# Side-chain replacements in a minibinder against a nucleotidyltransferase

The target is a nucleotidyltransferase, or possibly one domain of it, with this sequence: MGSRAFGLATDGSDTDRRGVFAAPTPLFWRLDKPPTHVEGPAEEQFSWELERFCVLALRANPNILECLHSPLVEHADATGRALLELRGAFLSRHAHRTFVGYADGQRRKLEADVRRHGAPRGKHAMHLVRLLMSCRDLLRTGELRLDVSAHRERLLAVKHGELPWPEVESWMRRLRAEADDAAARTPLPPEPDTARVEDFLLAVRRASAAAEPPGGPPGGQPARR

The starting design is a helical minibinder of 90 residues: DDDDDDDLIDFIRDRLENMGEDGFDYLFLFFFDYADDDDEEDRALRRLFREFLRRFEREGGRNLRDLFRELIRRVRLILKAFSEKDRRRR

Co-folded model of the target and the binder:
């Protein structure tokens, strides 16, 4: 199956919840292709195969971009370190549409929560505010920065339900308007650097193909069927 | 009315219809990363999208329209079930 290129902890956990692995190149030449993702062993653990991860990052998927810019990386091998050094190549003006779309989805979920349960879920409301801040700051600076410590007290107030919901909604609207305004002047390129990402992926695949012994047993793996 | 859930359902449908297989990955990550582990509805939605991601991978994308229709139906059932629990508690 190949070794894991890097692993990422979440929410103060030492246990990886996200990862990337690079399947050995010769497996792509077999009839049963390697999977694009693997789950487990813990219920919350999830890893993408490198190529699928790069595709999602090139399409500016917000979760994937945040993985690349997370300060919570627990380990990275040489491939993982090269991927992390490449992380800026994925950033483009496409992030405006994808982050706003993600924020709109979260807003709809929060509004449904209020209608069905009588109150928004504070953790989700706090995450949405943080997402909009990250979007605005990314578009203003060209860098995806996940540290929002300057707003810690107010974000915690949102999480704990200590701000009236209309005040939180007003804040979300202001952040959205600021992000949209920042998009017009963003230093981000119109497109990600796809050529650089392809060169990286080719280098990984070529090195893996050169390292794999021809015809040797794979070590007793169970069938993927 | 059950229109209260239609905006979220429309968001989900839009992603499935306009993003193809990327839509499953997008929605899974959307529900997976922001799921509150202590919230039963979030856990149910995460399990559902994980189940459908596995089915999509296994079936090679065959019958995509039927798969999307079934997924939307299952999402509606989950949302309705947790709304009914809230009403009974009142």

All structures and binding effects here are computed, not measured, and may be mistaken.

The binder's second helix lies at the centre of the interface. Its Tyr26, Phe28, Leu29 and Phe30 meet a surface that includes target Phe46, Trp48, Ile64 and Tyr102, while its Asp22 and Asp25 pair with target arginines. The first helix runs along target Gly105 to Arg116, a stretch rich in basic side chains.

Binder Asp39, Glu41 and Asp42 gather around target Arg121. Further along the third helix, binder Arg50 and Arg54 pair with target Glu39, and the fourth helix reaches target Arg116 and His117. Each round modifies the working design, meaning the best one so far, and is compared with it.

## Round 1: Phe30His

Binder Phe30, in the second helix, rests against target Tyr102, Gly105 and Gln106. For binding to the target, Phe30His is predicted to be harmful, so phenylalanine stays.

Histidine keeps only the contact with target Tyr102, and binder Asp7 loses a backbone hydrogen bond to target Arg108. The smaller, more polar ring probably covers this face of the target helix less well.

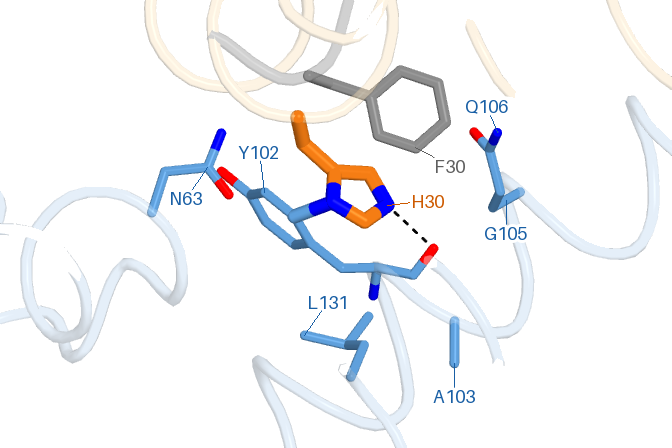
Phe30His near target Tyr102, Gly105 and Gln106, with the old side chain gray, the new one orange and target residues blue. Each close-up shows one of several predicted models, with close polar atoms joined by dashes; a bond that most other predictions lack is treated as absent in the text.

## Round 2: Arg90Lys

Arg90, the binder's last residue, only grazes target His117 and Gly118. Following Arg90Lys, the target is expected to be bound about as well as by the working design, and the replacement is not kept.

Lysine settles against target His117. Exchanging one long, positive side chain for another at the chain's end plausibly changes too little to matter.

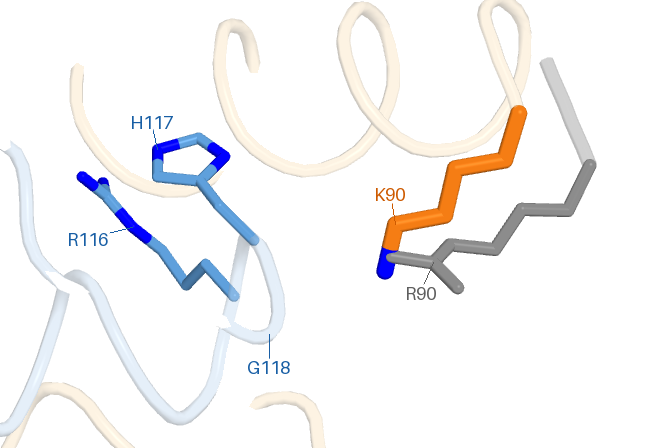
Arg90Lys beside target Arg116, His117 and Gly118.

## Round 3: Asp5Tyr

Binder Asp5, in the acidic start of the first helix, forms a salt bridge with target Arg116. The entry for Asp5Tyr is a large predicted improvement on the working design, and it is carried forward.

Tyrosine lies against target Arg116 in place of the salt bridge. That arginine also gains contact with binder Asp4 and a hydrogen bond from the backbone of binder Leu79, while binder Asp37 no longer sits close to the like-charged target Glu44. Aromatic rings pair well with arginine's flat, charged end, so tyrosine may help hold it between the binder's first and fourth helices.

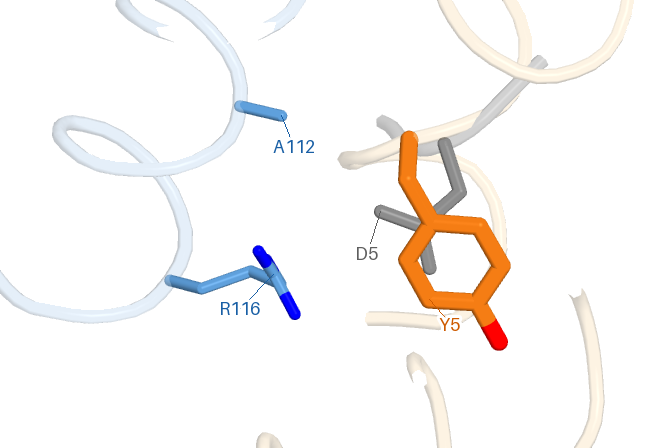
Asp5Tyr with target Ala112 and Arg116.

## Round 4: Asp42His

Binder Asp42, in the third helix, makes salt bridges with target Lys109 and Arg121 and a hydrogen bond to target His124. Following Asp42His, the modelled complex is less stable, so aspartate remains.

Histidine touches target His124 but retains none of those polar interactions. A mostly neutral ring is probably a poor substitute for a negative charge between basic residues. A new salt bridge from binder Glu21 to target Arg52 apparently does not compensate.

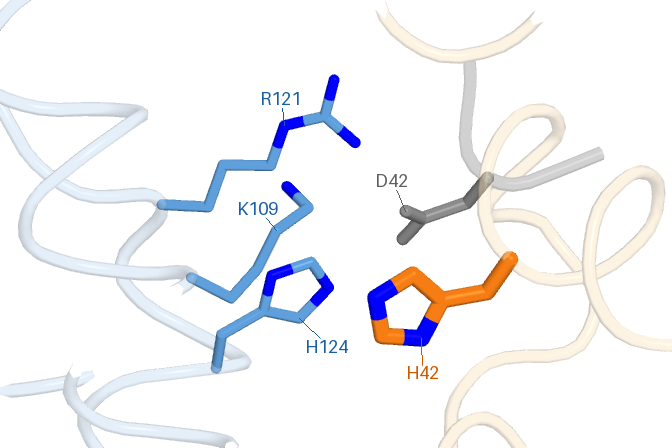
Asp42His among target Lys109, Arg121 and His124.

## Round 5: Phe30Tyr

This replacement adds a hydroxyl to the binder ring that covers target Tyr102, Gly105 and Gln106. Phe30Tyr is computed to harm binding and is set aside.

Tyrosine still meets target Tyr102 and Gln106 but, like histidine, loses Gly105. Binder Asp42 also loses its salt bridge to target Lys109. Both replacements put polar atoms on the ring, which suggests that the site prefers a wholly nonpolar one.

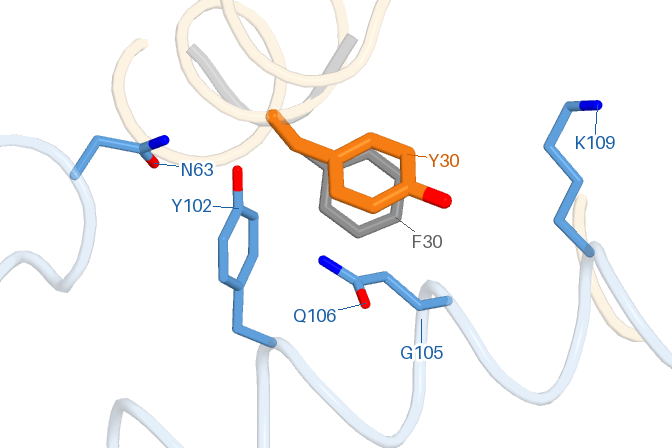
Phe30Tyr with target Tyr102, Gly105, Gln106 and Lys109.

## Round 6: Phe32Arg and Ala44Glu

Binder Phe32, in the second helix, leans on target Arg18, while binder Ala44, in the third, has no lasting target contact. Following Phe32Arg and Ala44Glu, the target should be bound about as well as before, according to the prediction. Neither is kept.

Arg32 forms a salt bridge with target Asp16 and a hydrogen bond to the backbone of target Glu44, but also sits near the positive target Arg18. Attraction and repulsion may cancel. The binder's new Glu44 finds no steady partner.

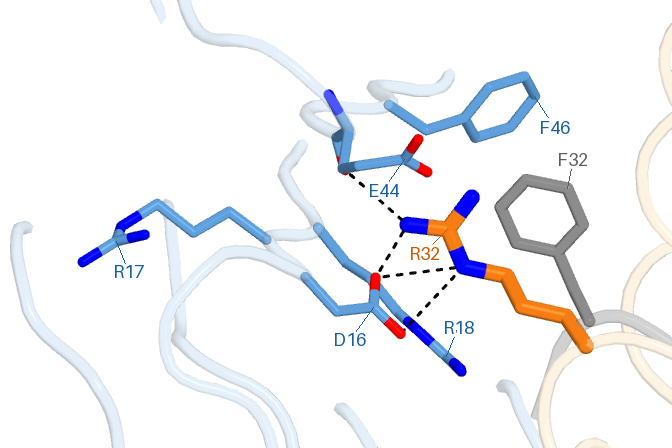
Phe32Arg near target Asp16, Arg18, Glu44 and Phe46.

## Round 7: Phe11Trp

Binder Phe11, in the first helix, lies over target Gly105 and Arg108. Phe11Trp goes down as a predicted improvement on the working design and is carried forward alongside Tyr5.

Tryptophan touches the same residues, and binder Leu8 now reaches target Arg108 too, although binder Asp7 stops resting against it. Glycine has no side chain and leaves the helix surface open, so a broader ring may fill the space beside the arginine more completely.

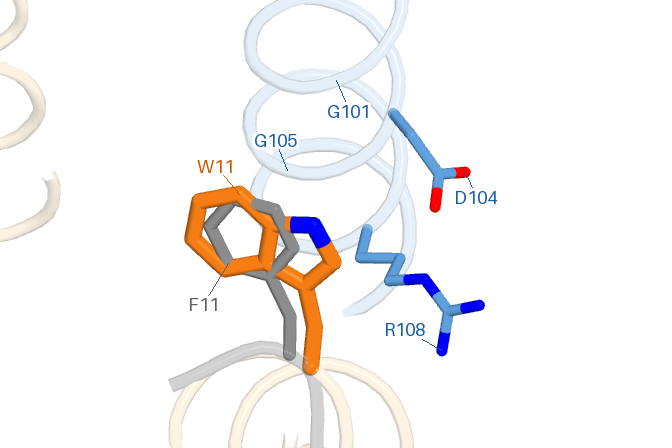
Phe11Trp with target Gly101, Asp104, Gly105 and Arg108.

## Round 8: Asp36Gln

Binder Asp36, in the loop after the second helix, forms a salt bridge with target Lys123. Following Asp36Gln, the complex is predicted to be about equally stable, and aspartate stays.

Glutamine remains against the lysine without the charge pairing. Salt bridges on loops often contribute little because water competes for both partners, which may be the case here.

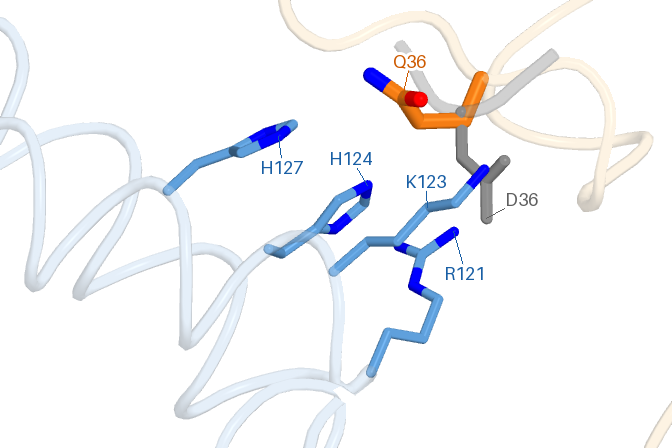
Asp36Gln near target Arg121, Lys123 and His124.

## Round 9: Leu8Lys and Asp42Thr

Binder Leu8, in the first helix, contacts target Arg108 and Lys109. Binder Asp42 pairs with the same lysine and hydrogen-bonds to target His124. For predicted binding, Leu8Lys with Asp42Thr is severely harmful, and both are discarded.

The binder can no longer be placed reliably on the target, so its new contacts are unknown. Adding a positive charge and removing a negative one beside a basic patch is a plausible cause, but the effects of the two replacements cannot be separated.

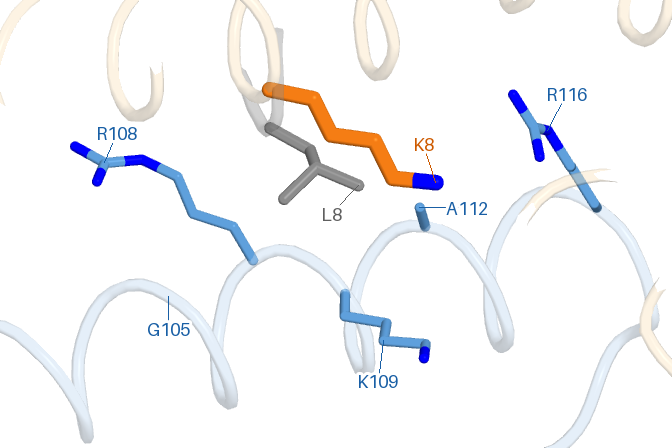
Leu8Lys with target Arg108, Lys109 and Ala112.

## Round 10: Asp33Met and Asp86Gln

Binder Asp33, in the second helix, pairs with target Arg18, touches Asn63 and hydrogen-bonds to His127, while lying near the target's negative Glu66. Binder Asp86, in the fourth helix, hydrogen-bonds to target His117. Following Asp33Met and Asp86Gln, the target is expected to be bound better than by the working design. Both are carried forward.

Met33 fits against target Arg18 and Asn63, and Gln86 touches target His117 without the hydrogen bond. Binder Trp11 also reaches target Gly101, and binder Asp25 gains a salt bridge to target Arg59. Trading the repulsion near target Glu66 for nonpolar contact could explain the gain, though the credit belongs to the pair.

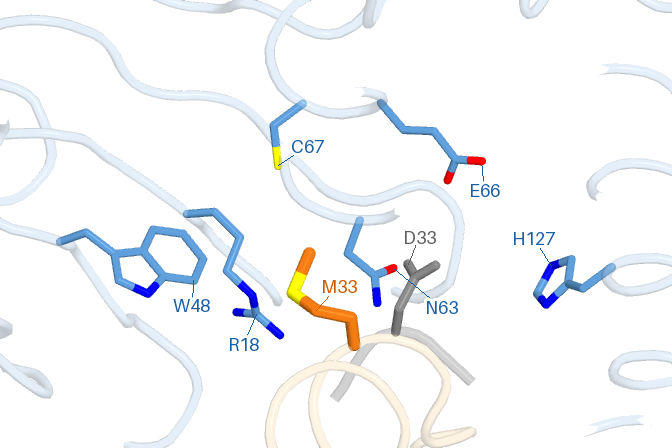
Asp33Met among target Arg18, Trp48, Asn63, Glu66 and His127.

## Round 11: Arg50Gln and Gln86Asp

Binder Arg50, in the third helix, pairs with target Glu39 and hydrogen-bonds to the backbone of target Glu43. Binder Gln86 rests on target His117. The entry for Arg50Gln with Gln86Asp is essentially no predicted change, so the working design stands.

Gln50 holds target Glu39 through a hydrogen bond, and the restored Asp86 regains its bond to target His117. This hints that Met33 matters more than Gln86 in round 10, although opposing effects at positions 50 and 86 remain possible.

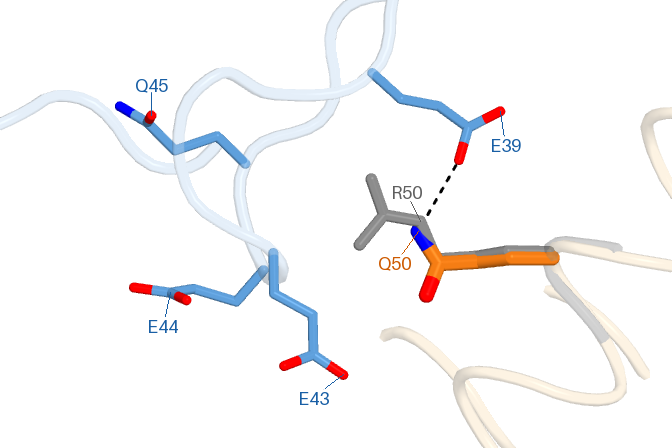
Arg50Gln beside target Glu39, Glu43 and Glu44.

## Round 12: Arg46Tyr

Binder Arg46, in the third helix, forms a salt bridge with target Asp16 while sitting near the positive target Arg18. Following Arg46Tyr, the computed complex is about as stable as before, and arginine is retained.

Tyrosine merely brushes target Glu43. An attraction and a repulsion disappear together and may offset each other, mirroring round 6, where an arginine arrives beside the same target pair.

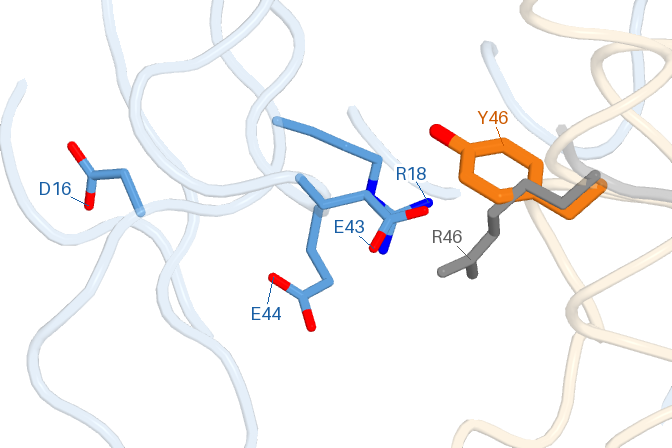
Arg46Tyr near target Asp16, Arg18 and Glu43.

## Round 13: Tyr26Phe

Binder Tyr26, in the second helix, lies against target Thr98, Gly101 and Tyr102 and hydrogen-bonds to the target backbone at Thr98 and Tyr102. For binding to the target, Tyr26Phe is predicted to be inconsequential, and tyrosine stays.

Phenylalanine loses the hydroxyl's hydrogen bonds but keeps the ring contacts and the bond from its own backbone to target Tyr102. The ring therefore seems to matter more than the hydroxyl.

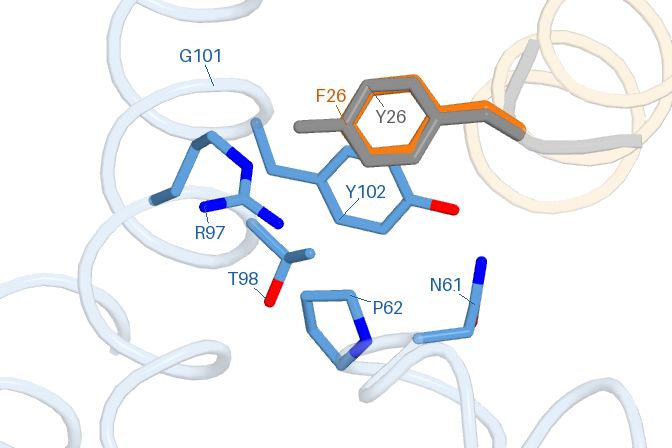
Tyr26Phe with target Thr98, Gly101 and Tyr102.

## Round 14: Asp42Gln

In the working design, binder Asp42 bridges target Lys109 and Arg121 and hydrogen-bonds to target His124. Following Asp42Gln, the target is predicted to be bound less well, and the replacement is dropped.

Glutamine makes only glancing contact with target His124. The binder also shifts, and its Asp25 loses the salt bridge to target Arg59. Since glutamine and histidine can both form hydrogen bonds, the missing negative charge is the likeliest shared cause of their predicted losses.

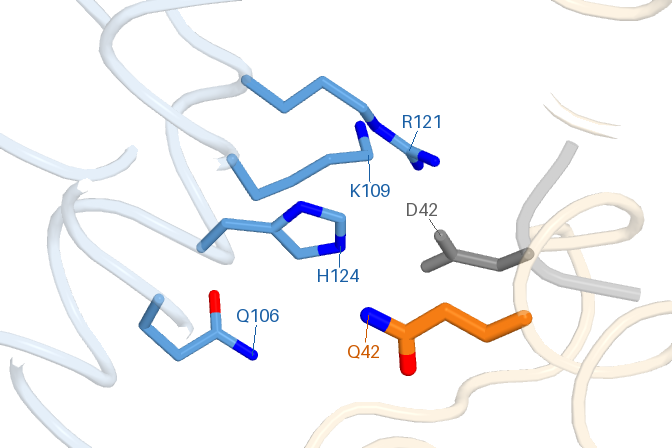
Asp42Gln among target Gln106, Lys109, Arg121 and His124.

## Round 15: Leu8Tyr

Binder Leu8, in the first helix, now rests against target Lys109. Following Leu8Tyr, the modelled complex is about equally stable, so leucine remains.

Tyrosine spreads across target Gly105, Arg108 and Lys109. Meanwhile binder Phe30 loses contact with target Gly105, and binder Asp7 loses its salt bridge to target Arg115. The larger ring may simply redistribute contact along this helix.

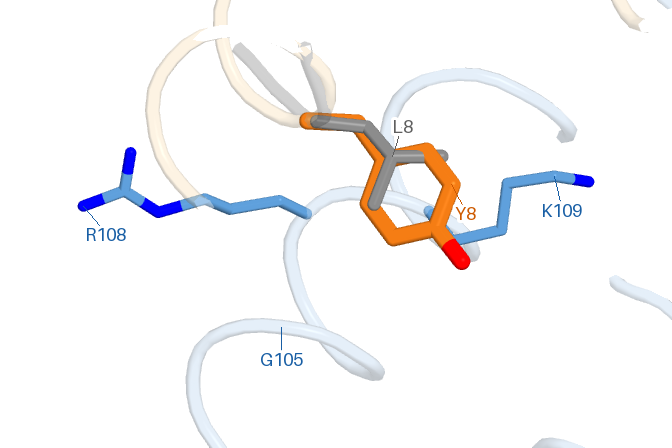
Leu8Tyr beside target Gly105, Arg108 and Lys109.

## The resulting design

The best design overall comes from round 10 and carries Asp5Tyr, Phe11Trp, Asp33Met and Asp86Gln. It is predicted to bind far better than the starting design, and its interface is modelled with confidence.

Its sequence is: DDDDYDDLIDWIRDRLENMGEDGFDYLFLFFFMYADDDDEEDRALRRLFREFLRRFEREGGRNLRDLFRELIRRVRLILKAFSEKQRRRR

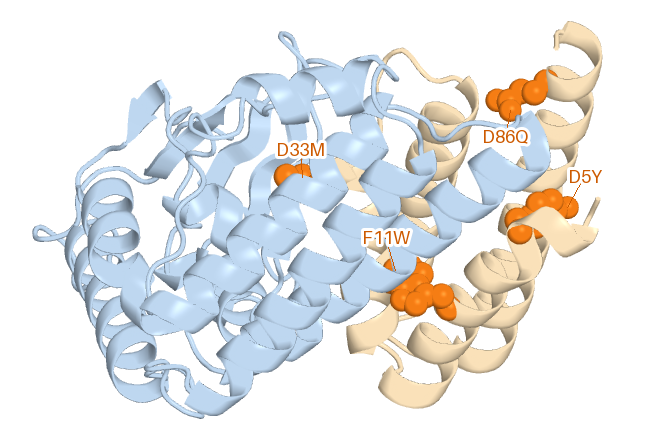
The whole final complex, with the target pale blue, the binder pale orange and side chains that differ from the start shown as orange spheres.

## What this target wants from a binder

The predictions favor aromatic side chains along the target helix that runs through Gly101, Gly105 and Arg116. Binder position 11 does better with tryptophan than phenylalanine, position 30 prefers phenylalanine to either more polar ring, and position 26 accepts tyrosine or phenylalanine. Tyrosine at binder position 5 gives the largest predicted gain, although it has no steady contact in the final model, leaving its mechanism uncertain.

Binder Phe28, Leu29 and Leu53 provide further nonpolar contact around target Phe46 and Trp48, but are untested. Nearby, the predictions favor methionine over aspartate at binder position 33, with the caveat that it arrives together with Gln86.

The clearest charge preference is for aspartate at binder position 42, facing target Lys109, Arg121 and His124. By comparison, the salt bridges from binder positions 36, 46 and 50 appear replaceable. On these predictions, a designer should avoid neutralizing position 42, adding polarity at position 30, and above all combining a lysine at position 8 with the loss of Asp42.